The target was the DUF7352 domain-containing protein from Rhodococcus.

Target sequence: MHGPAAPVPAIHTSDYGIGDRAVRTRTIHRVNFEITDTVTVDLPTGARLLHVAPCRQHPDRRIDLWYECRVGVPARPHTLHVEGTGHPIVDDALYVGTVVASNGLVWHVYLDARLAQEVVLP

Starting nanobody, numbered sequentially along the chain: EVQLVESGGGLVQPGGSLRLSCVGSGRISDYFRTGWYRQAPGQEPEFLARIGRNGVTRYADSVKGRFTISRDLAKSTVYLQMDYLKPEDTAVYYCNALLFSSQDGAWGQGTQVTVSS

Predicted starting complex, target first:
Amino acid sequence: MHGPAAPVPAIHTSDYGIGDRAVRTRTIHRVNFEITDTVTVDLPTGARLLHVAPCRQHPDRRIDLWYECRVGVPARPHTLHVEGTGHPIVDDALYVGTVVASNGLVWHVYLDARLAQEVVLP
Amino acid sequence: EVQLVESGGGLVQPGGSLRLSCVGSGRISDYFRTGWYRQAPGQEPEFLARIGRNGVTRYADSVKGRFTISRDLAKSTVYLQMDYLKPEDTAVYYCNALLFSSQDGAWGQGTQVTVSS
């Protein structure tokens, strides 16, 4: 299951001109973080994690993580672990994705399940 | 290739303290991860603590509250402060480092820690 049921249309005839108050609009966002052992990122509750890729500006040092979320949901801190191929994995970690950095090194991103609150994995 | 030299092991009484040092042959800011492991005879190696490039630390539950990993960037040294030592902490302690520029790493030679009356 990759999130809640399909969104209800944003506009009802009774709500014309008010926009998406009854059903929150979904949007796609990006967080950026350093390739390092353990990092914290802010993610809205219920965010659906989509993809990881090398950061365009620093493709050998930083990772972009895209997620979709509903507008207006507050972000909360989440812990990620970055592991190289062959490295031991943190216990209770959930796989998010793999990045081939511009220097050819391969990094694997895991979400710390002990701190994961309410996100949906890819 | 990175070279690591451990020191600070020895004999200590239960309840005592030791500080282990791990000196690396590169700039420690280039290390992706540095950590400490130990191995007692006949046992599998046990993870103890690690510190990443951004200074964030992680500990095994068995040593949390008693052991502290730290680093001195100017000296290219990573430390393991061990307090309230118990006989079951007796082991060879190894430093391990992984370089950011490669995913290969190195191990030190190991330093013996013996906790005994």
């Amino acid at each position: 299951m990759h999130g809640p049921a399909a969104p209800v249309p944003a506009i009802h005839t009774s709500d014309y001109g008010i926009g998406d108050r009854a059903v929150r609009t979904r949007t796609i966002h990006r967080v950026n973080f350093e390739i390092t052992d353990t990092v914290t990122v802010d993610l809205p509750t219920g965010a659906r994690l989509l993809h990881v890729a090398p950061c365009r500006q620093h493709p050998d040092r930083r990772i972009d993580l895209w997620y979709e979320c509903r507008v207006g949901v507050p972000a909360r801190p989440h812990t990620l672990h970055v592991e190289g191929t062959g490295h031991p994995i943190v216990d209770d970690a959930l796989y998010v994705g793999t990045v081939v950095a511009s220097n050819g090194l391969v990094w694997h991103v895991y979400l710390d399940a002990r701190l994961a609150q309410e996100v949906v994995l890819p | 290739e990175v070279q690591l030299v451990e020191s600070g092991g020895g004999l200590v009484q239960p309840g005592g303290s030791l500080r282990l040092s791990c000196v690396g042959s590169g700039r420690i800011s280039d290390y992706f991860r540095t950590g400490w492991y130990r191995q007692a005879p006949g046992q599998e190696p046990e993870f103890l603590a690690r510190i990443g490039r951004n200074g964030v630390t992680r500990y095994a539950d068995s040593v949390k509250g008693r052991f502290t990993i730290s680093r001195d960037l100017a000296k290219s040294t990573v430390y393991l402060q061990m307090d309230y030592l118990k006989p079951e902490d007796t082991a060879v302690y190894y430093c391990n480092a992984l370089l950011f520029s490669s995913q290969d790493g190195a191990w030190g030679q190991g330093t013996q820690v013996t906790v005994s009356s």

Structures and outcomes alike were computed rather than measured, so whether any swap strengthened, weakened or preserved binding is a prediction.

The first variant carried Q103N, a swap in CDR3. Q103 packed against the target's L105 and W107, its backbone hydrogen-bonded to H87, and its side chain hydrogen-bonded to the backbone of V106. One would expect the Q103N variant to bind the target more weakly than the starting design, which therefore remained the current lead. N103 was not placed with confidence, so its new contacts could not be read. Asparagine keeps the amide but is shorter, and it may not have reached the same partners.

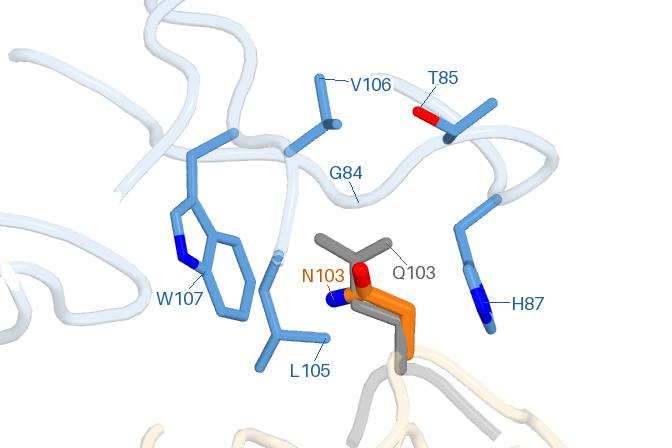
Close-up of Q103N, with the old side chain in gray, the new one in orange and the target's residues, among them H87, V106 and W107, in blue. Only one of the repeated predictions is pictured each time, with dashes for its possible hydrogen bonds; the text counts only contacts that most of the models share.

The next swap was G52D in CDR2. G52 has no side chain and came only marginally near the target's T36 and D37. G52D left the nanobody a weaker binder, according to the prediction, and it was not carried forward. The position of D52 was also uncertain. A plausible reason is charge: the swap put an acidic side chain close to the target's own acidic D37.

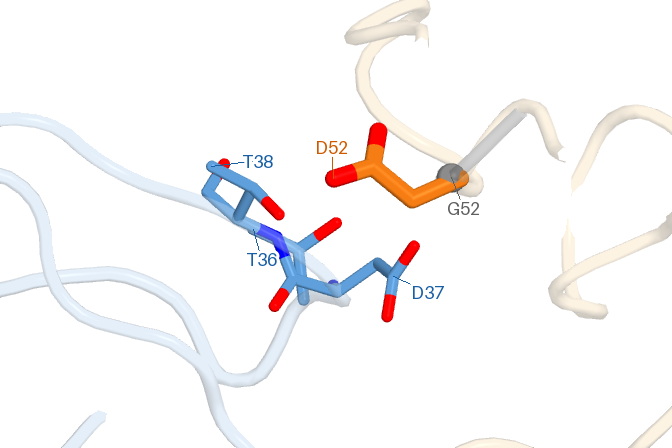
Close-up of G52D, laid onto the pose of the earlier design, near the target's T36, D37 and T38.

Two swaps were then made together, R58F in CDR2 and L98F in CDR3. R58 packed against the target's V90, and L98 against its H87. R58F+L98F, compared with the current lead, was predicted to enhance affinity for the target by a large margin, and it became the new lead. F58 packed against H81 as well as V90, and F98 against P88 as well as H87. Elsewhere, N54 exchanged a hydrogen bond to the backbone of T38 for one to T36, and the binder's D61 formed a salt bridge with R114. The added aromatic surface probably suited this patch, but the two swaps were never separated, so neither can be credited alone.

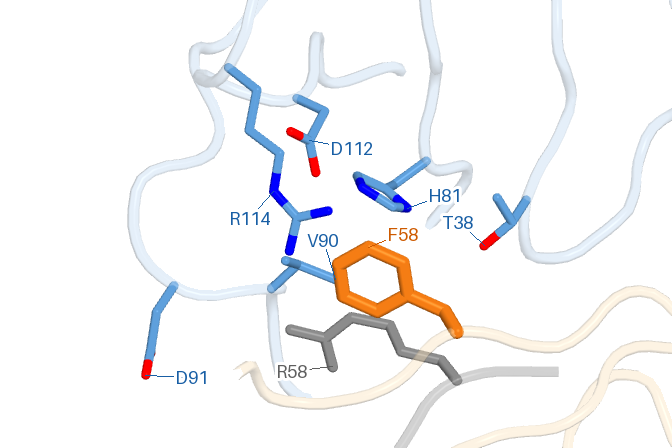
Close-up of R58F, with the target's H81, V90 and R114 among the residues drawn.

The following variant paired F100L with Q103G, both in CDR3. F100 packed against the target's I35 and W107, while Q103 touched H87, L105 and W107 and hydrogen-bonded to H87 and to the backbone of V106. Binding was evaluated for F100L+Q103G, which hurt it badly in the model, and the lead stayed as it was. L100 made only slight contact with L105, and G103 kept nothing but the backbone hydrogen bond to H87. Much contact was lost at both positions, and this pair alone could not show which loss mattered more.

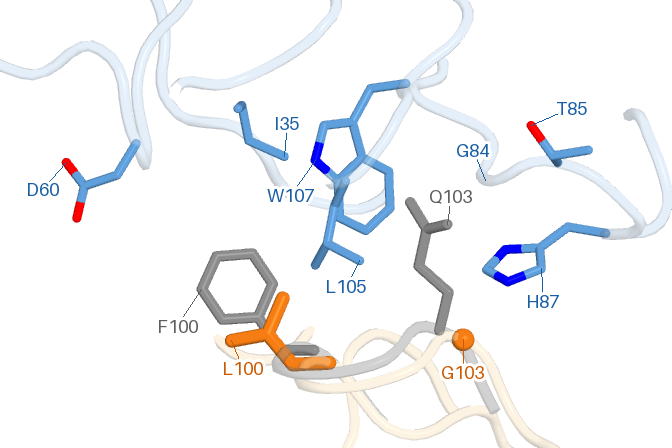
Close-up of F100L and Q103G, with the target's I35, H87, L105 and W107 among the residues drawn.

Next came F32Y in CDR1 with S102D in CDR3. F32 packed against a broad set of target residues, I35, T36, D37, V82, H87 and W107, whereas S102 only grazed L105. The F32Y+S102D mutant should bind the target just as the current lead does, by this prediction, and the lead was retained. Y32 kept most of the packing and added side-chain hydrogen bonds to the backbone of T36, D37 and V82; D102 still only grazed L105, and F100 lost its contact with I35. Tyrosine is aromatic and similar in size to phenylalanine, which probably explains why so much of the contact survived.

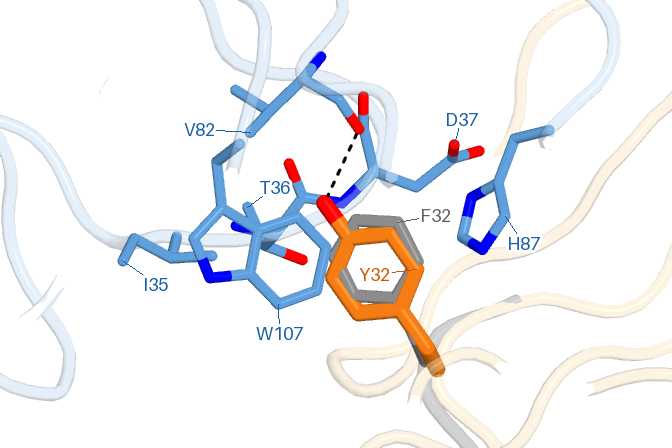
Close-up of F32Y, beside the target's I35, T36, D37, V82, H87 and W107.

F32 was changed again in F32L+F58M, which joined CDR1 and CDR2. F32 still had its six packing partners, and F58 rested on the target's H81 and V90. What was modelled in this case was a loss of aromatic rings at both positions, and it appeared to impair binding to the target; the lead did not change. L32 kept only T36 and W107, and M58 only V90. N54, F100 and Q103 each gained a contact, but R33 lost its hydrogen bond to H87. Smaller or non-aromatic side chains probably covered the target less well, although the two effects could not be divided.

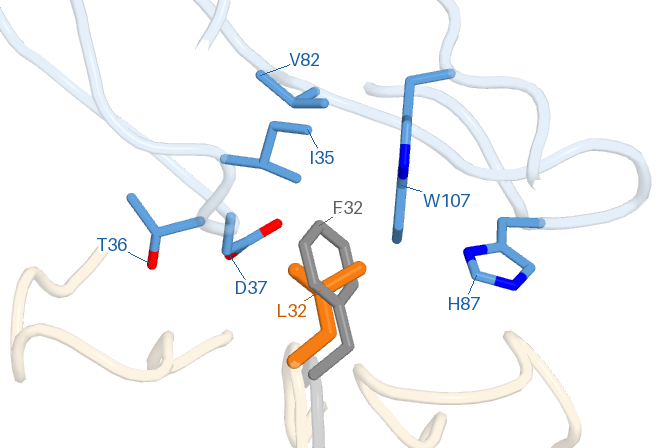
Close-up of F32L, with the target's I35, T36, D37, V82, H87 and W107.

F100L was then tried by itself. F100 packed against the target's I35 and W107. One would expect the F100L variant to bind the target about as tightly as the current lead, which was kept. L100 made only light contact with L105 and W107, so the prediction appeared to tolerate a smaller hydrophobic side chain here. The result also bore on the earlier pair: with F100L alone nearly neutral, the large predicted loss in F100L+Q103G most likely depended on Q103G.

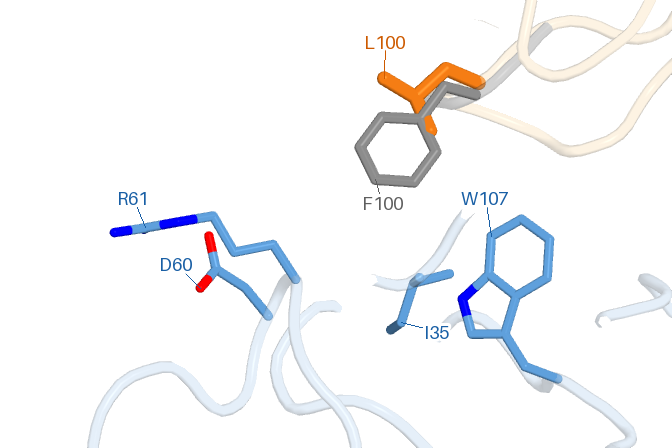
Close-up of F100L, with the target's I35, D60, R61 and W107.

R33N altered a charged position in CDR1. R33 packed against the target's D37, formed salt bridges with D37 and E83, and hydrogen-bonded to H87. R33N left the nanobody a weaker binder in the model, and the lead was unchanged. N33 packed against D37, met it with a backbone hydrogen bond, and hydrogen-bonded to E83. R50 meanwhile lost its packing and salt bridge with D37, and N54 its hydrogen bond to T36. Asparagine is polar but uncharged, so it could not replace the salt bridges to this acidic pair.

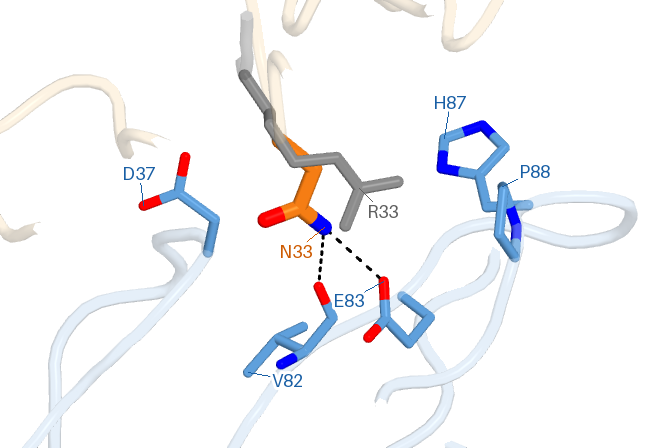
Close-up of R33N, with the target's D37, V82, E83, H87 and P88.

The same acidic pair was involved in R50Y, a CDR2 swap. R50 packed against the target's D37 and formed salt bridges with both D37 and E83. R50Y, compared with the current lead, was predicted to reduce affinity for the target strongly, and it was set aside. Y50 had no reliably modelled position, so its contacts remained unknown. The likely reason is the loss of a positive charge facing two acidic residues.

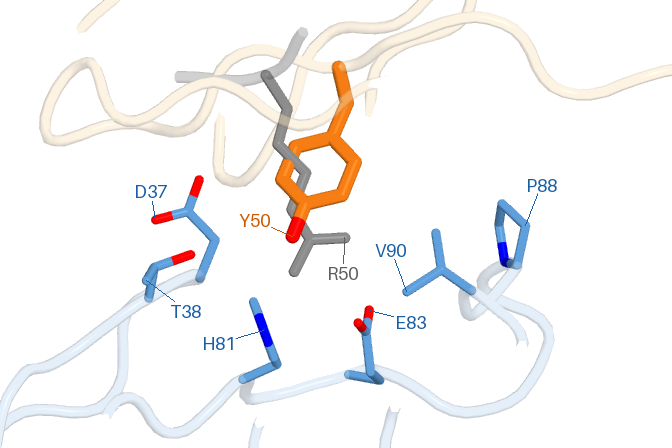
Close-up of R50Y, with the target's D37, H81, E83 and V90 among the residues drawn.

R33K returned to CDR1 with a swap that preserved charge. R33 still held salt bridges to the target's D37 and E83 and a hydrogen bond to H87. Binding was evaluated for R33K, which helped it in the prediction, and this variant became the current lead. K33 packed against D37 and H87, kept the salt bridge with E83, and hydrogen-bonded to the backbone of P88. R50 gained a hydrogen bond to the backbone of D37 and Q103 packed against G84, while N54 lost its hydrogen bond to T36. Retained positive charge fits the result, but the mixture of gained and lost contacts does not fully explain why lysine was favored over arginine.

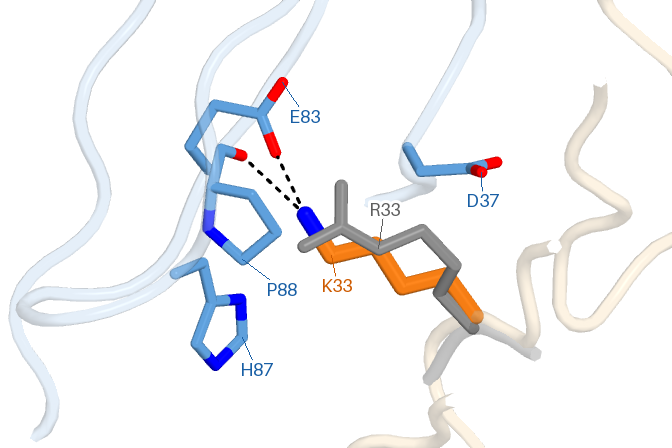
Close-up of R33K, beside the target's D37, E83, H87 and P88.

Q103I came next, in CDR3. Q103 now packed against the target's G84, H87, L105 and W107, and it kept its backbone hydrogen bond to H87 and its side-chain hydrogen bond to the backbone of V106. The Q103I mutant should bind the target far less avidly than the current lead, which stayed in place. I103 made only slight contact with T85. R50 gained a hydrogen bond to T38, but F100 no longer packed against I35. Isoleucine cannot hydrogen-bond through its side chain, which probably contributed to the loss.

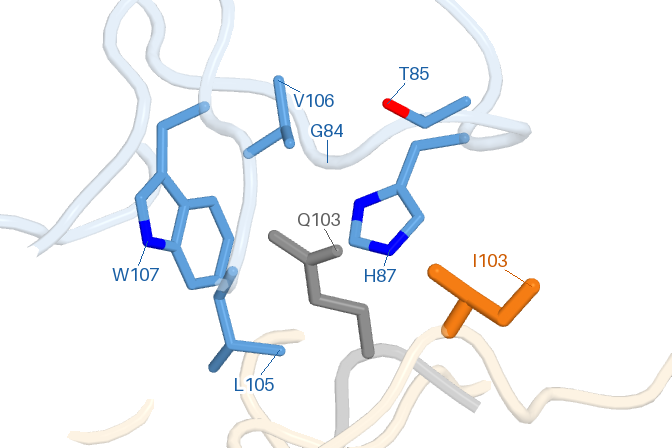
Close-up of Q103I, with the target's G84, T85, H87, L105, V106 and W107.

F32Q tested a polar side chain in CDR1, where F32 packed against the target's I35, T36, D37, V82, H87 and W107. What was modelled in this case was an exchange of an aromatic ring for an amide, and it appeared to impair binding to the target; the lead was kept. Q32 packed only against T36 and W107, though it hydrogen-bonded to the backbone of T36 and V82. K33 and R50 also changed their hydrogen bonds, with more lost than gained. The new polar contacts probably did not compensate for the aromatic packing.

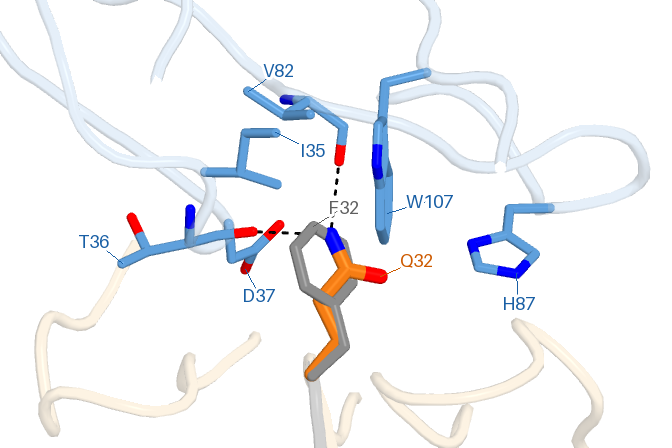
Close-up of F32Q, with the target's I35, T36, D37, V82, H87 and W107.

N96G was a CDR3 swap at a residue that only skimmed the target's P88. One would expect the N96G variant to bind the target much more weakly than the current lead, which was retained. G96 was not modelled with confidence. So small an initial contact does not explain so large a predicted loss, and the cause was left open.

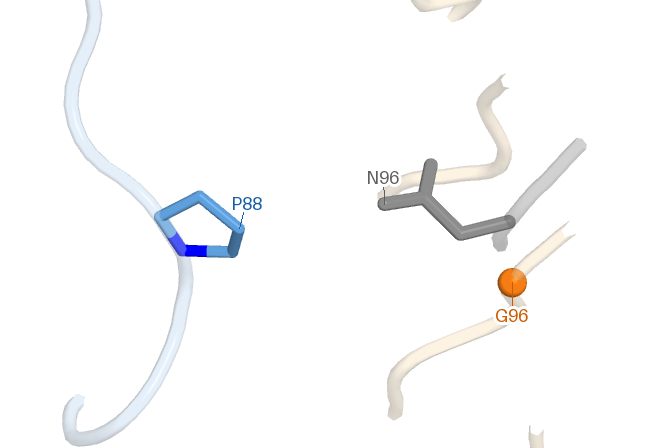
Close-up of N96G, near the target's P88.

G52S revisited the CDR2 glycine, which lay at the margin of the target's D37. G52S left the nanobody a much weaker binder, as predicted, and the lead did not change. S52 made slight contact with T36, D37 and T38, while neighboring N54 lost its packing against T36. Serine carries no charge, so charge alone cannot account for both failures at this position; added bulk where glycine had none is a more general explanation.

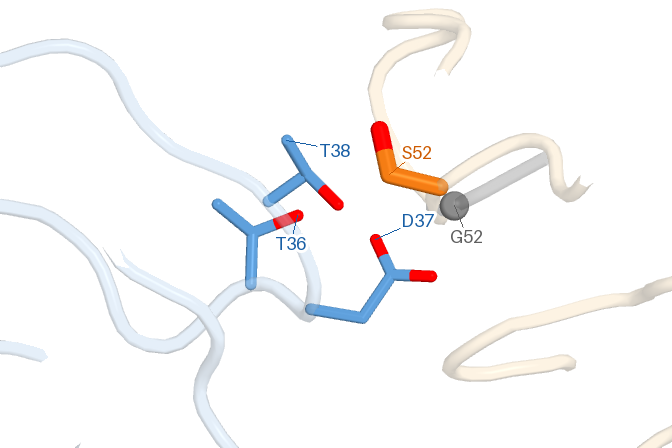
Close-up of G52S, with the target's T36, D37 and T38.

R50K was also in CDR2. R50 packed against the target's D37, formed salt bridges with D37 and E83, and hydrogen-bonded to H81 and to the backbone of D37. R50K, compared with the current lead, was predicted to enhance affinity for the target, and it was carried forward as the new lead. K50 kept all of these contacts except the hydrogen bond to the backbone of D37. F58 additionally packed against T79 and R114, and the backbone of Y59 hydrogen-bonded to R114, while F100 lost I35. Lysine preserved the positive charge, and the added contacts nearby may have contributed.

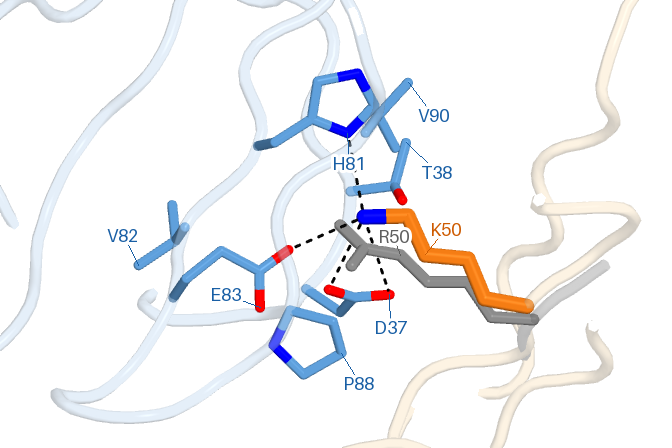
Close-up of R50K, with the target's D37, H81, E83 and V90 among the residues drawn.

Y59R changed a CDR2 residue whose only listed contact was the backbone hydrogen bond to the target's R114. Binding was evaluated for Y59R, which neither helped nor hurt it appreciably in the model, and Y59 was kept in the lead. R59 made the same backbone hydrogen bond. Since the side chain was not involved, its replacement would plausibly matter little.

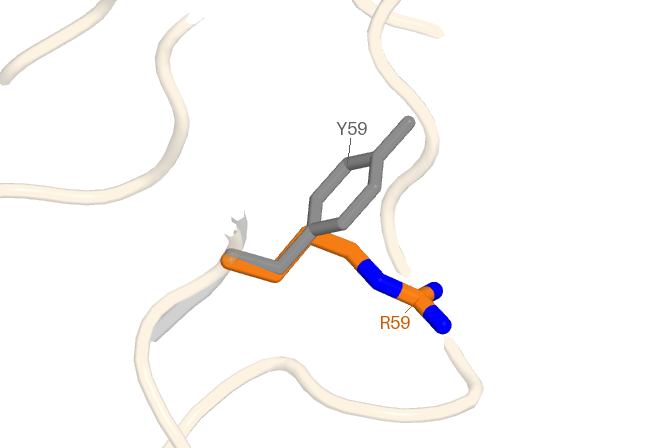
Close-up of Y59R, where no target residue is close enough to be drawn.

F32N+S102V combined CDR1 and CDR3 once more. F32 packed against its six target residues, and S102 only brushed L105. The F32N+S102V mutant should bind the target far less avidly than the current lead, which was unchanged. N32 packed against H87 and W107 and hydrogen-bonded to H87; V102 lightly touched H87. N54 gained a hydrogen bond to T36, but Q103 lost its backbone hydrogen bond to H87 and its packing against W107. The smaller, polar N32 probably covered less of the target, although the share due to S102V was not isolated.

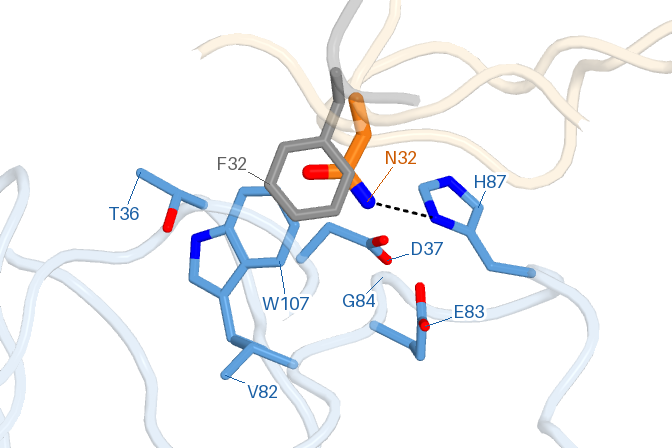
Close-up of F32N, with the target's T36, D37, V82, H87 and W107 among the residues drawn.

K33F replaced the CDR1 lysine, which packed against the target's D37, H87 and P88, formed a salt bridge with E83, and hydrogen-bonded to the backbone of P88. What was modelled in this case was the removal of a positive charge, and it appeared to impair binding to the target severely; the lead stood. F33 packed against the same three residues but lost both the salt bridge and the hydrogen bond. Packing alone was probably not enough beside acidic D37 and E83.

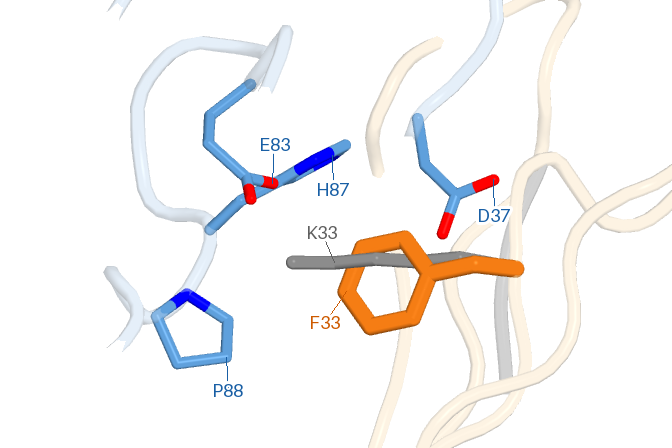
Close-up of K33F, with the target's D37, E83, H87 and P88.

The overall best was thus the R50K variant, which differed from the starting nanobody by R33K, R50K, R58F and L98F and was predicted to bind far more strongly.

Final sequence: EVQLVESGGGLVQPGGSLRLSCVGSGRISDYFKTGWYRQAPGQEPEFLAKIGRNGVTFYADSVKGRFTISRDLAKSTVYLQMDYLKPEDTAVYYCNAFLFSSQDGAWGQGTQVTVSS

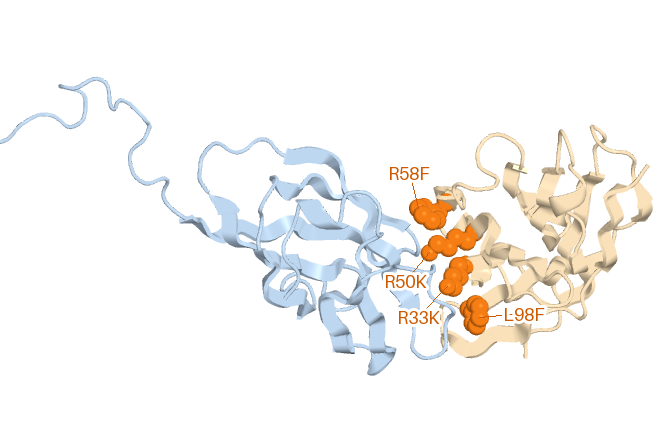
The whole final complex, with the target in pale blue, the binder in pale orange, and the side chains that differ from the start as orange spheres.

Taken together, the predictions favored a binder that combined positive charge with aromatic packing. Positions 33 and 50 faced the target's D37 and E83, and both called for a basic side chain: lysine was favored over arginine at each, whereas the uncharged replacements N33, F33 and Y50 were all disfavored. Position 32 favored a large aromatic against I35, T36, D37, V82, H87 and W107. Tyrosine appeared acceptable, though it was tested only alongside S102D, while glutamine alone was disfavored, as were leucine and asparagine in combined variants.

At position 103, glutamine was best left in place, with its contacts to H87, L105, V106 and W107; asparagine and isoleucine were each predicted to weaken binding, and glycine probably did too. Phenylalanine at 58 and 98 appeared to suit the surface around H81, V90, H87 and P88, but that lesson rests on a joint swap. Position 52 favored glycine over both aspartate and serine, and N96 was better not exchanged for glycine, for reasons the contacts did not reveal. Positions 100 and 59 looked more permissive, at least to leucine and arginine respectively. The main things to avoid were therefore loss of positive charge opposite D37 and E83, loss of the aromatic ring at 32, replacement of Q103, and added side chains at G52.